A phenylalanine, set among the aliphatic and charged side chains of a helix, marks the site explored here on FliE, a protein of the bacterial flagellar hook-basal body complex.

Target sequence: MIRSIQSHIRGSGQDMGPKVAENRDGDFAKTLKRFIADVDTQLKRADSMMNEFAVGKRADLQNVMIETQKADLSLRLLLRIRNKLVEAYQEIMRMQV

Starting binder, with three helices: MEEELSEEEQEEIEKLAIEIASGLGEFIEKAKNGEIDESLYNFLKGFLEGAKEALEEESNPEILEILKEMYEEAKEKLEIIKKKL

Every structure here is computed, and every effect comes from a model's rating of the interface rather than from measurement. Each round makes swaps in the current lead, the best design so far. Binder residues go by position, while names such as F35, that phenylalanine, belong to the target.

Round 1. What comes of F to E at position 47 and E to G at 58? The phenylalanine rests on L32 and L85, and the glutamate lies against D40, a like charge.

Result: Predicted stability hardly moves, so the starting design stays. The new glutamate touches F28 and L85, and the glycine has no steady partner. Relieved repulsion may offset the lost ring.

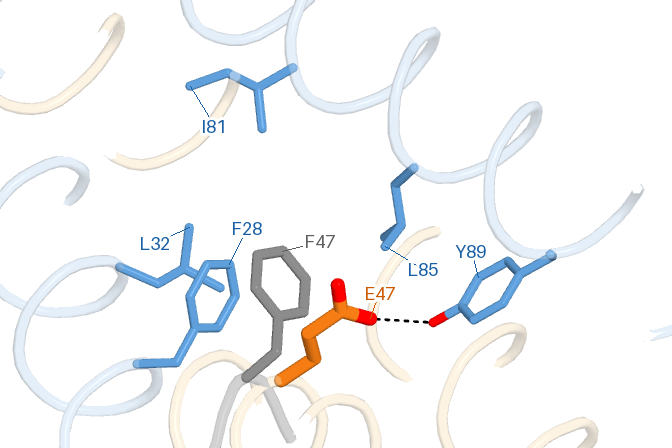
F to E at 47 near F28, L32 and L85, with the old side chain gray, the new one orange and target residues blue. These views use one predicted model apiece and draw its polar contacts as dashes; the text counts only contacts that most of the models share.

Round 2. What about E to I at position 3 and I to F at 13? The glutamate grazes K70, and the isoleucine meets F35, D38 and Q42.

Result: The pair is predicted to destabilize the complex severely and is dropped. Position 3 loses contact, the ring reaches V39, S74 and L77, and position 10 loses its hydrogen bond to S74. The ring may crowd its neighbors.

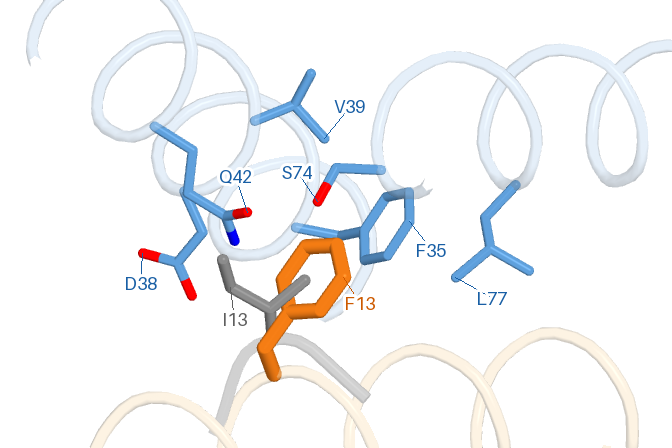
I to F at 13, overlaid near F35, V39, S74 and L77.

Round 3. How do E to L at position 58 and K to Q at 77 fare? The glutamate abuts D40, and the lysine lies on Y89 and M93.

Result: They are predicted to stabilize the complex, and both enter the current lead. Leucine covers I36 and D40, while glutamine touches A88 and Y89 and hydrogen-bonds to the L85 backbone. Trading repulsion for nonpolar contact plausibly helps, though either swap could be responsible.

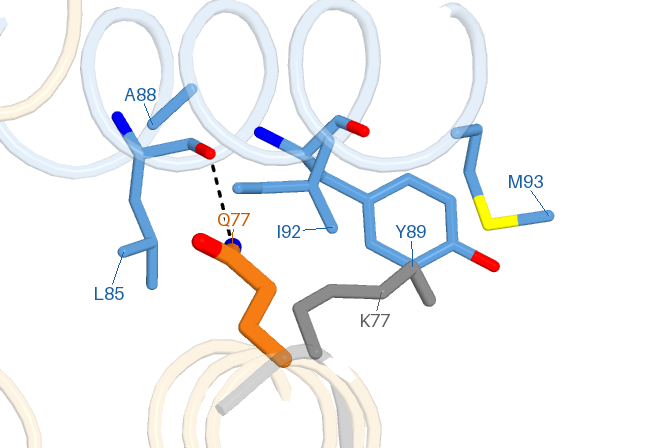
K to Q at 77 with L85, A88, Y89 and M93.

Round 4. What follows from A to K at position 51, I to F at 66, Q to E at 77 and I to E at 80? Position 51 brushes L32, 66 meets L78, L79 and R82, 77 bonds to the L85 backbone, and 80 touches I92 and Q96.

Result: Heavy destabilization is predicted, and the set is discarded. The model cannot place the binder reliably, so new contacts are unknown. Charges facing nonpolar surface are one possible cause.

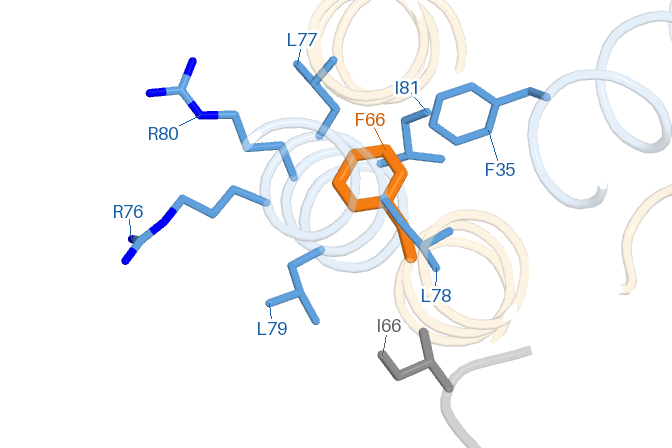
I to F at 66, laid onto the earlier pose near L78 and L79.

Round 5. What of I to A at position 13, L to F at 24, L to I at 67 and Q to K at 77? The old residues contact, respectively, F35, D38 and Q42; K84; I36; and L85, A88 and Y89.

Result: The complex is predicted to be far less stable, and the current lead stands. Positions 24 and 67 widen their contacts, but alanine keeps only F35 and lysine gives up the backbone bond. Those losses may outweigh the gains.

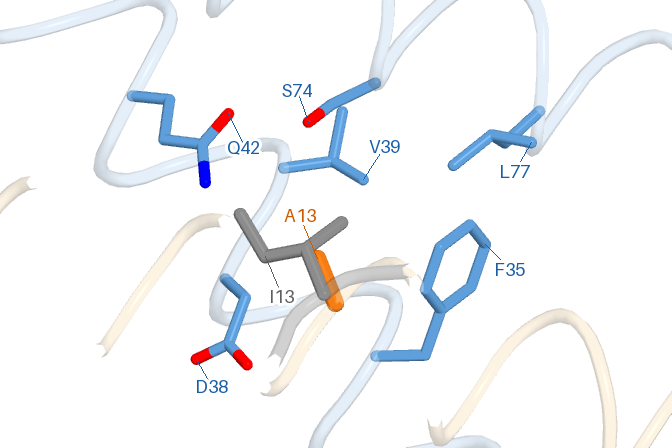
I to A at 13 beside F35, D38 and Q42.

Round 6. What happens with A to G at position 17 and G to A at 23? The alanine sits against F35 and L77, and the glycine has no regular partner.

Result: Predicted stability is about level, and neither is kept. Position 17 now only skims its partners, and 23 grazes F28. Losing one methyl group and gaining another may cancel out.

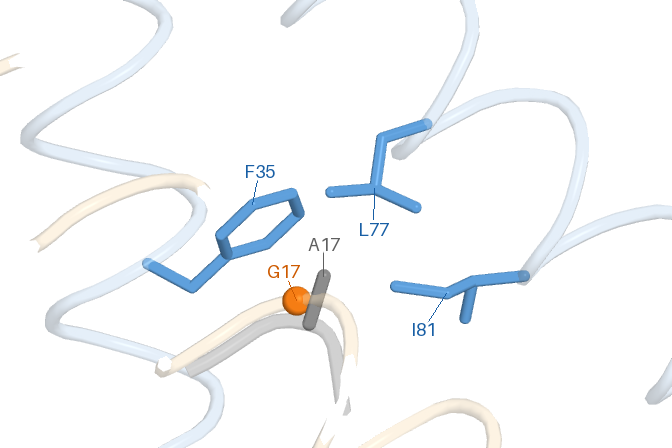
A to G at 17 facing F35, L77 and I81.

Round 7. Suppose G to A at position 23 comes with I to R at 63? The glycine is free of contacts, while the isoleucine nestles among V39, D40, L43 and L78.

Result: This is predicted to destabilize the complex and is set aside. Alanine meets F28, and arginine forms a salt bridge with D47 but retains only L43 of the old partners. The bridge probably cannot repay the lost hydrophobic packing.

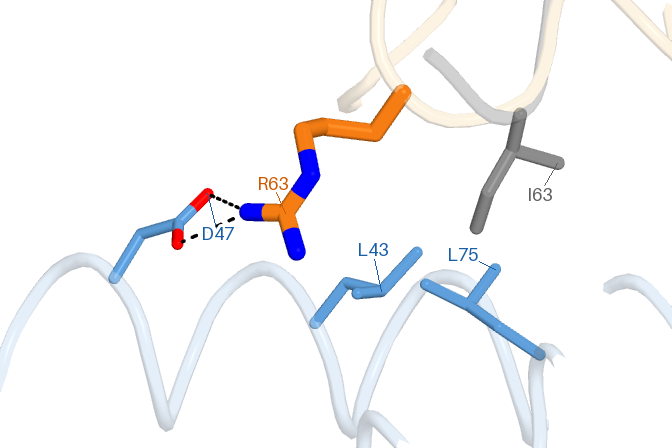
I to R at 63, overlaid near L43, D47 and L75.

Round 8. What do Q to A at position 77 and K to M at 84 bring? The glutamine touches A88 and Y89 and bonds to the L85 backbone, and the lysine lies on M95.

Result: Stabilization is predicted, and both join the current lead. Alanine contacts I92 and methionine stays on M95. Nonpolar side chains seem to suit this greasy stretch, and the backbone bond appears dispensable.

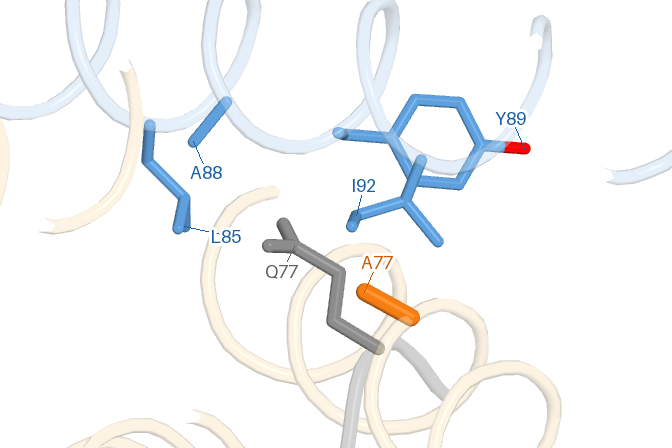
Q to A at 77 with L85, A88, Y89 and I92.

Round 9. How about E to K at position 7 and F to P at 27? The glutamate skims K70, and the phenylalanine covers A88 and I92.

Result: The swaps are predicted to destabilize the complex sharply and are rejected. Neither new residue holds a contact. Proline removes the ring and may also distort the first helix.

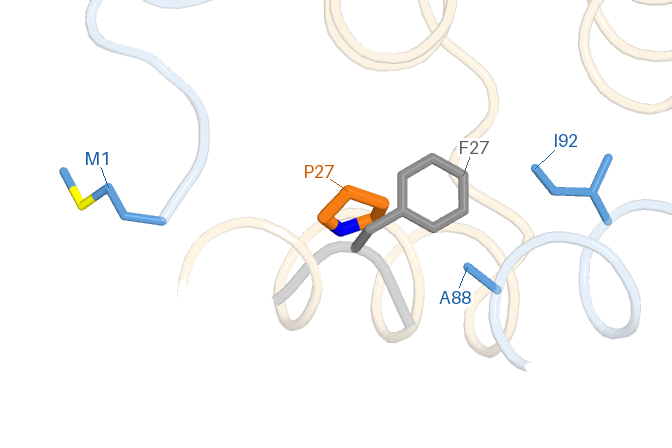
F to P at 27 near A88 and I92.

Round 10. What is the effect of A to I at position 31 and G to S at 46? The alanine grazes E91, I92 and M95, and the glycine grazes D25, F28 and A29.

Result: The prediction is essentially unchanged, as is the current lead. Isoleucine settles against those same partners and serine against F28. Contacts with D25 and Y89 lapse elsewhere, perhaps offsetting this.

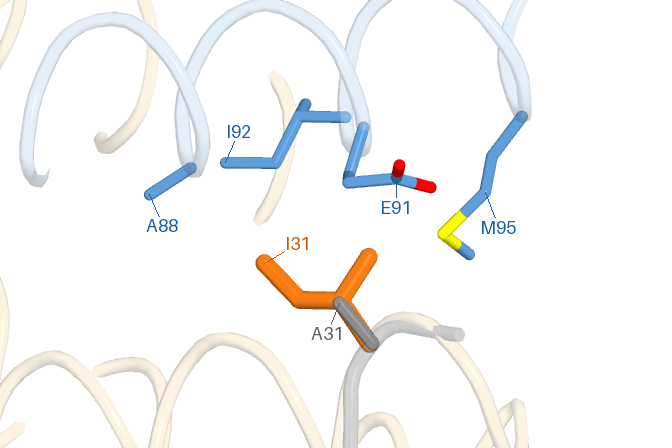
A to I at 31 beside E91, I92 and M95.

Round 11. And A to G at position 31 with N to F at 42? The alanine lightly meets E91, I92 and M95, and the asparagine rests on D25.

Result: A less stable complex is predicted, so neither stays. Glycine merely brushes M95, and phenylalanine brushes D25. Glycine may loosen the helix, and a ring offers little to an aspartate.

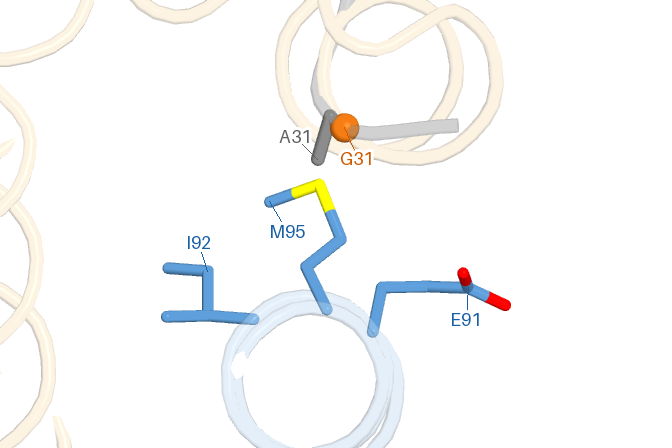
A to G at 31 facing E91, I92 and M95.

Round 12. What comes of Q to E at position 10, L to A at 16, L to Y at 40 and I to S at 81? Position 10 hydrogen-bonds to Q42 and S74, 16 covers T31, R34 and F35, 40 has no steady partner, and 81 touches I92.

Result: Together they are predicted to destabilize the complex greatly and are abandoned. The S74 bond disappears, alanine keeps only F35, serine scarcely reaches I92, and tyrosine finds nothing. The cost may be spread over several losses.

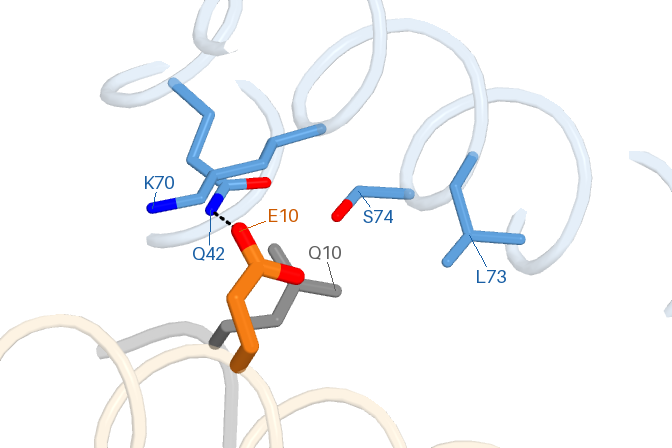
Q to E at 10 with Q42, K70 and S74.

Round 13. What about L to M at position 24, F to S at 27, A to G at 54 and M to G at 70? These contact, in turn, K84 and L85; A88 and I92; I36; and L78, R82 and L85.

Result: Predicted stability falls steeply, leaving the current lead in place. The binder shifts, and only position 24 keeps firm contact. Stripping side chains from all three helices likely removes too much hydrophobic surface.

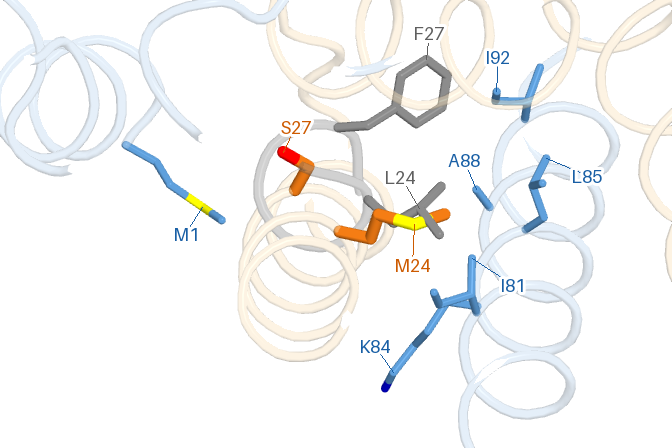
L to M at 24 and F to S at 27 near K84, L85, A88 and I92.

Round 14. How do K to A at position 32 and E to L at 73 fare? The lysine leans on E91, and the glutamate on Y89.

Result: They are predicted neither to stabilize nor to destabilize the complex appreciably, and are not adopted. Alanine still meets E91, and leucine adds L85 and V86. The contacts do not explain why this brings no gain.

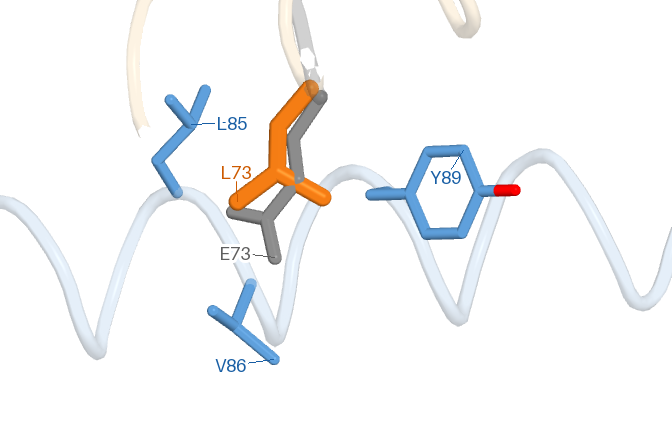
E to L at 73 with L85, V86 and Y89.

Round 15. What of E to A at position 7 and E to M at 26? The first grazes K70, while the second touches I2 and hydrogen-bonds to the S4 backbone.

Result: Little changes in predicted stability, and the current lead remains. Alanine still grazes K70, but methionine lets go of the target's N-terminal tail, suggesting that this contact contributes little.

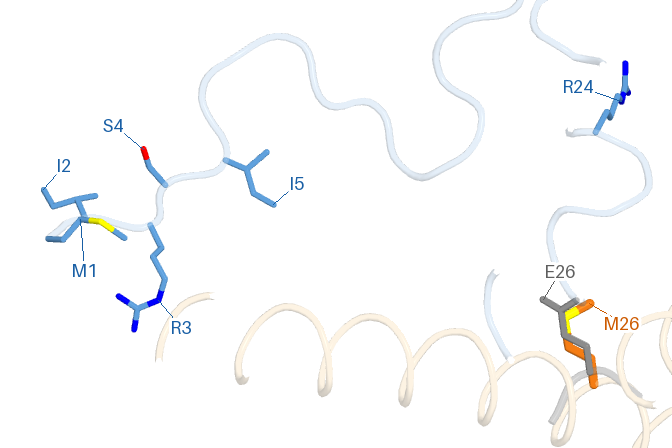
E to M at 26 near I2 and S4.

Round 16. What follows from A to G at position 21, E to I at 53, A to P at 74 and E to D at 76? The alanines brush K84 and L85 respectively, 53 forms a salt bridge with K33, and 76 hydrogen-bonds to Y89.

Result: A large destabilization is predicted, and none is retained. No trustworthy placement emerges, so the cause is uncertain, though glycine and proline could both disrupt helices.

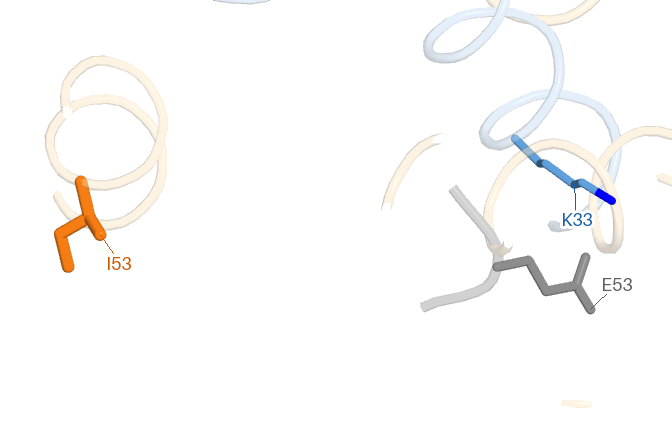
E to I at 53, laid onto the earlier pose beside K33.

Round 17. What happens with E to S at position 8, G to A at 23, G to S at 46 and E to K at 49? Positions 8 and 23 lack steady partners, 46 skims D25, F28 and A29, and 49 skims A29.

Result: The set is predicted to stabilize the complex and becomes the current lead. Positions 23 and 46 both meet F28, lysine rests on A29, and position 8 stays free. Replacing glycines may firm the helices around F28, but neither swap brought a gain in its earlier pairings, so credit belongs to the combination.

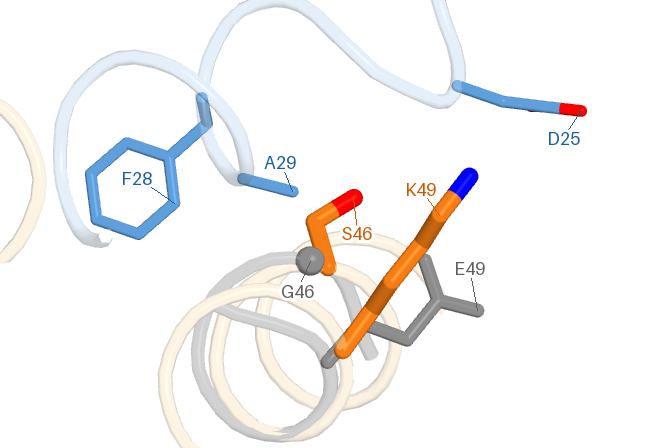
G to S at 46 and E to K at 49 near D25, F28 and A29.

Round 18. What do I to A at position 20 and L to F at 24 bring? The isoleucine sits amid F28, T31, L32, F35 and I81, and the leucine lies on K84 and L85.

Result: They are predicted to destabilize the complex and are left out. Alanine retains only I81, which the phenylalanine also reaches. The ring probably cannot make up for the vacated hydrophobic space.

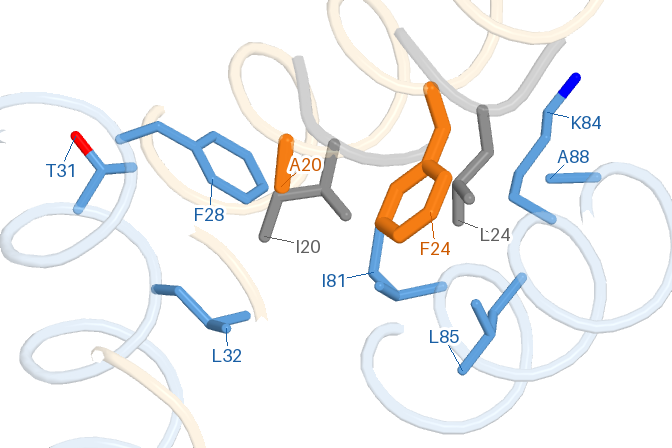
I to A at 20 and L to F at 24 among F28, L32, I81 and L85.

Round 19. How about G to S at position 34 and E to K at 76? The glycine grazes M95, and the glutamate hydrogen-bonds to Y89.

Result: Predicted stability holds roughly steady, and the current lead is kept. Serine still grazes M95, and lysine rests on Y89 without the bond, which therefore seems to matter little.

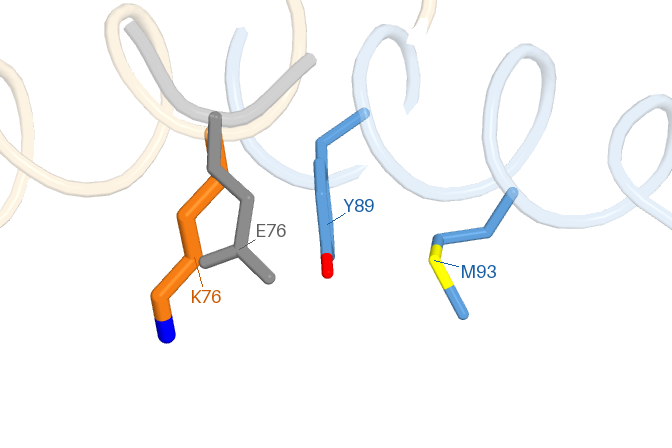
E to K at 76 beside Y89 and M93.

The best design comes from round 17 and also carries the swaps of rounds 3 and 8. Its interface is confidently modelled, and its complex is predicted to be far more stable than the starting one.

Final sequence: MEEELSESEQEEIEKLAIEIASALGEFIEKAKNGEIDESLYNFLKSFLKGAKEALEELSNPEILEILKEMYEEAKEALEIIKKML

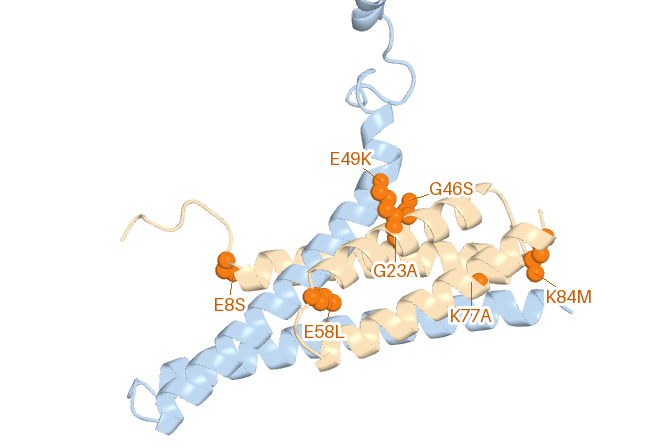
The final complex, with the target pale blue, the binder pale orange and side chains that differ from the start as orange spheres.

For this target, the predictions favor broad hydrophobic coverage, although grouped swaps leave individual contributions uncertain. They favor aliphatic side chains at binder positions 13, 16 and 20 around F35, an aromatic ring at 27 over A88 and I92, and isoleucine at 63 against V39, L43 and L78. Leucine at 58 by I36, methionine at 70 by L85, and nonpolar residues at 77, 80, 81 and 84 along I92 and M95 extend that surface. Small side chains at 23 and 46 flank F28, and glutamine at 10 supplies hydrogen bonds to Q42 and S74.

The predictions discourage shrinking the large hydrophobic side chains, putting a ring at 13 or a charge at 63, and placing proline within a helix. Extra contacts at the rim, even a new salt bridge, appear to be poor substitutes for the central packing.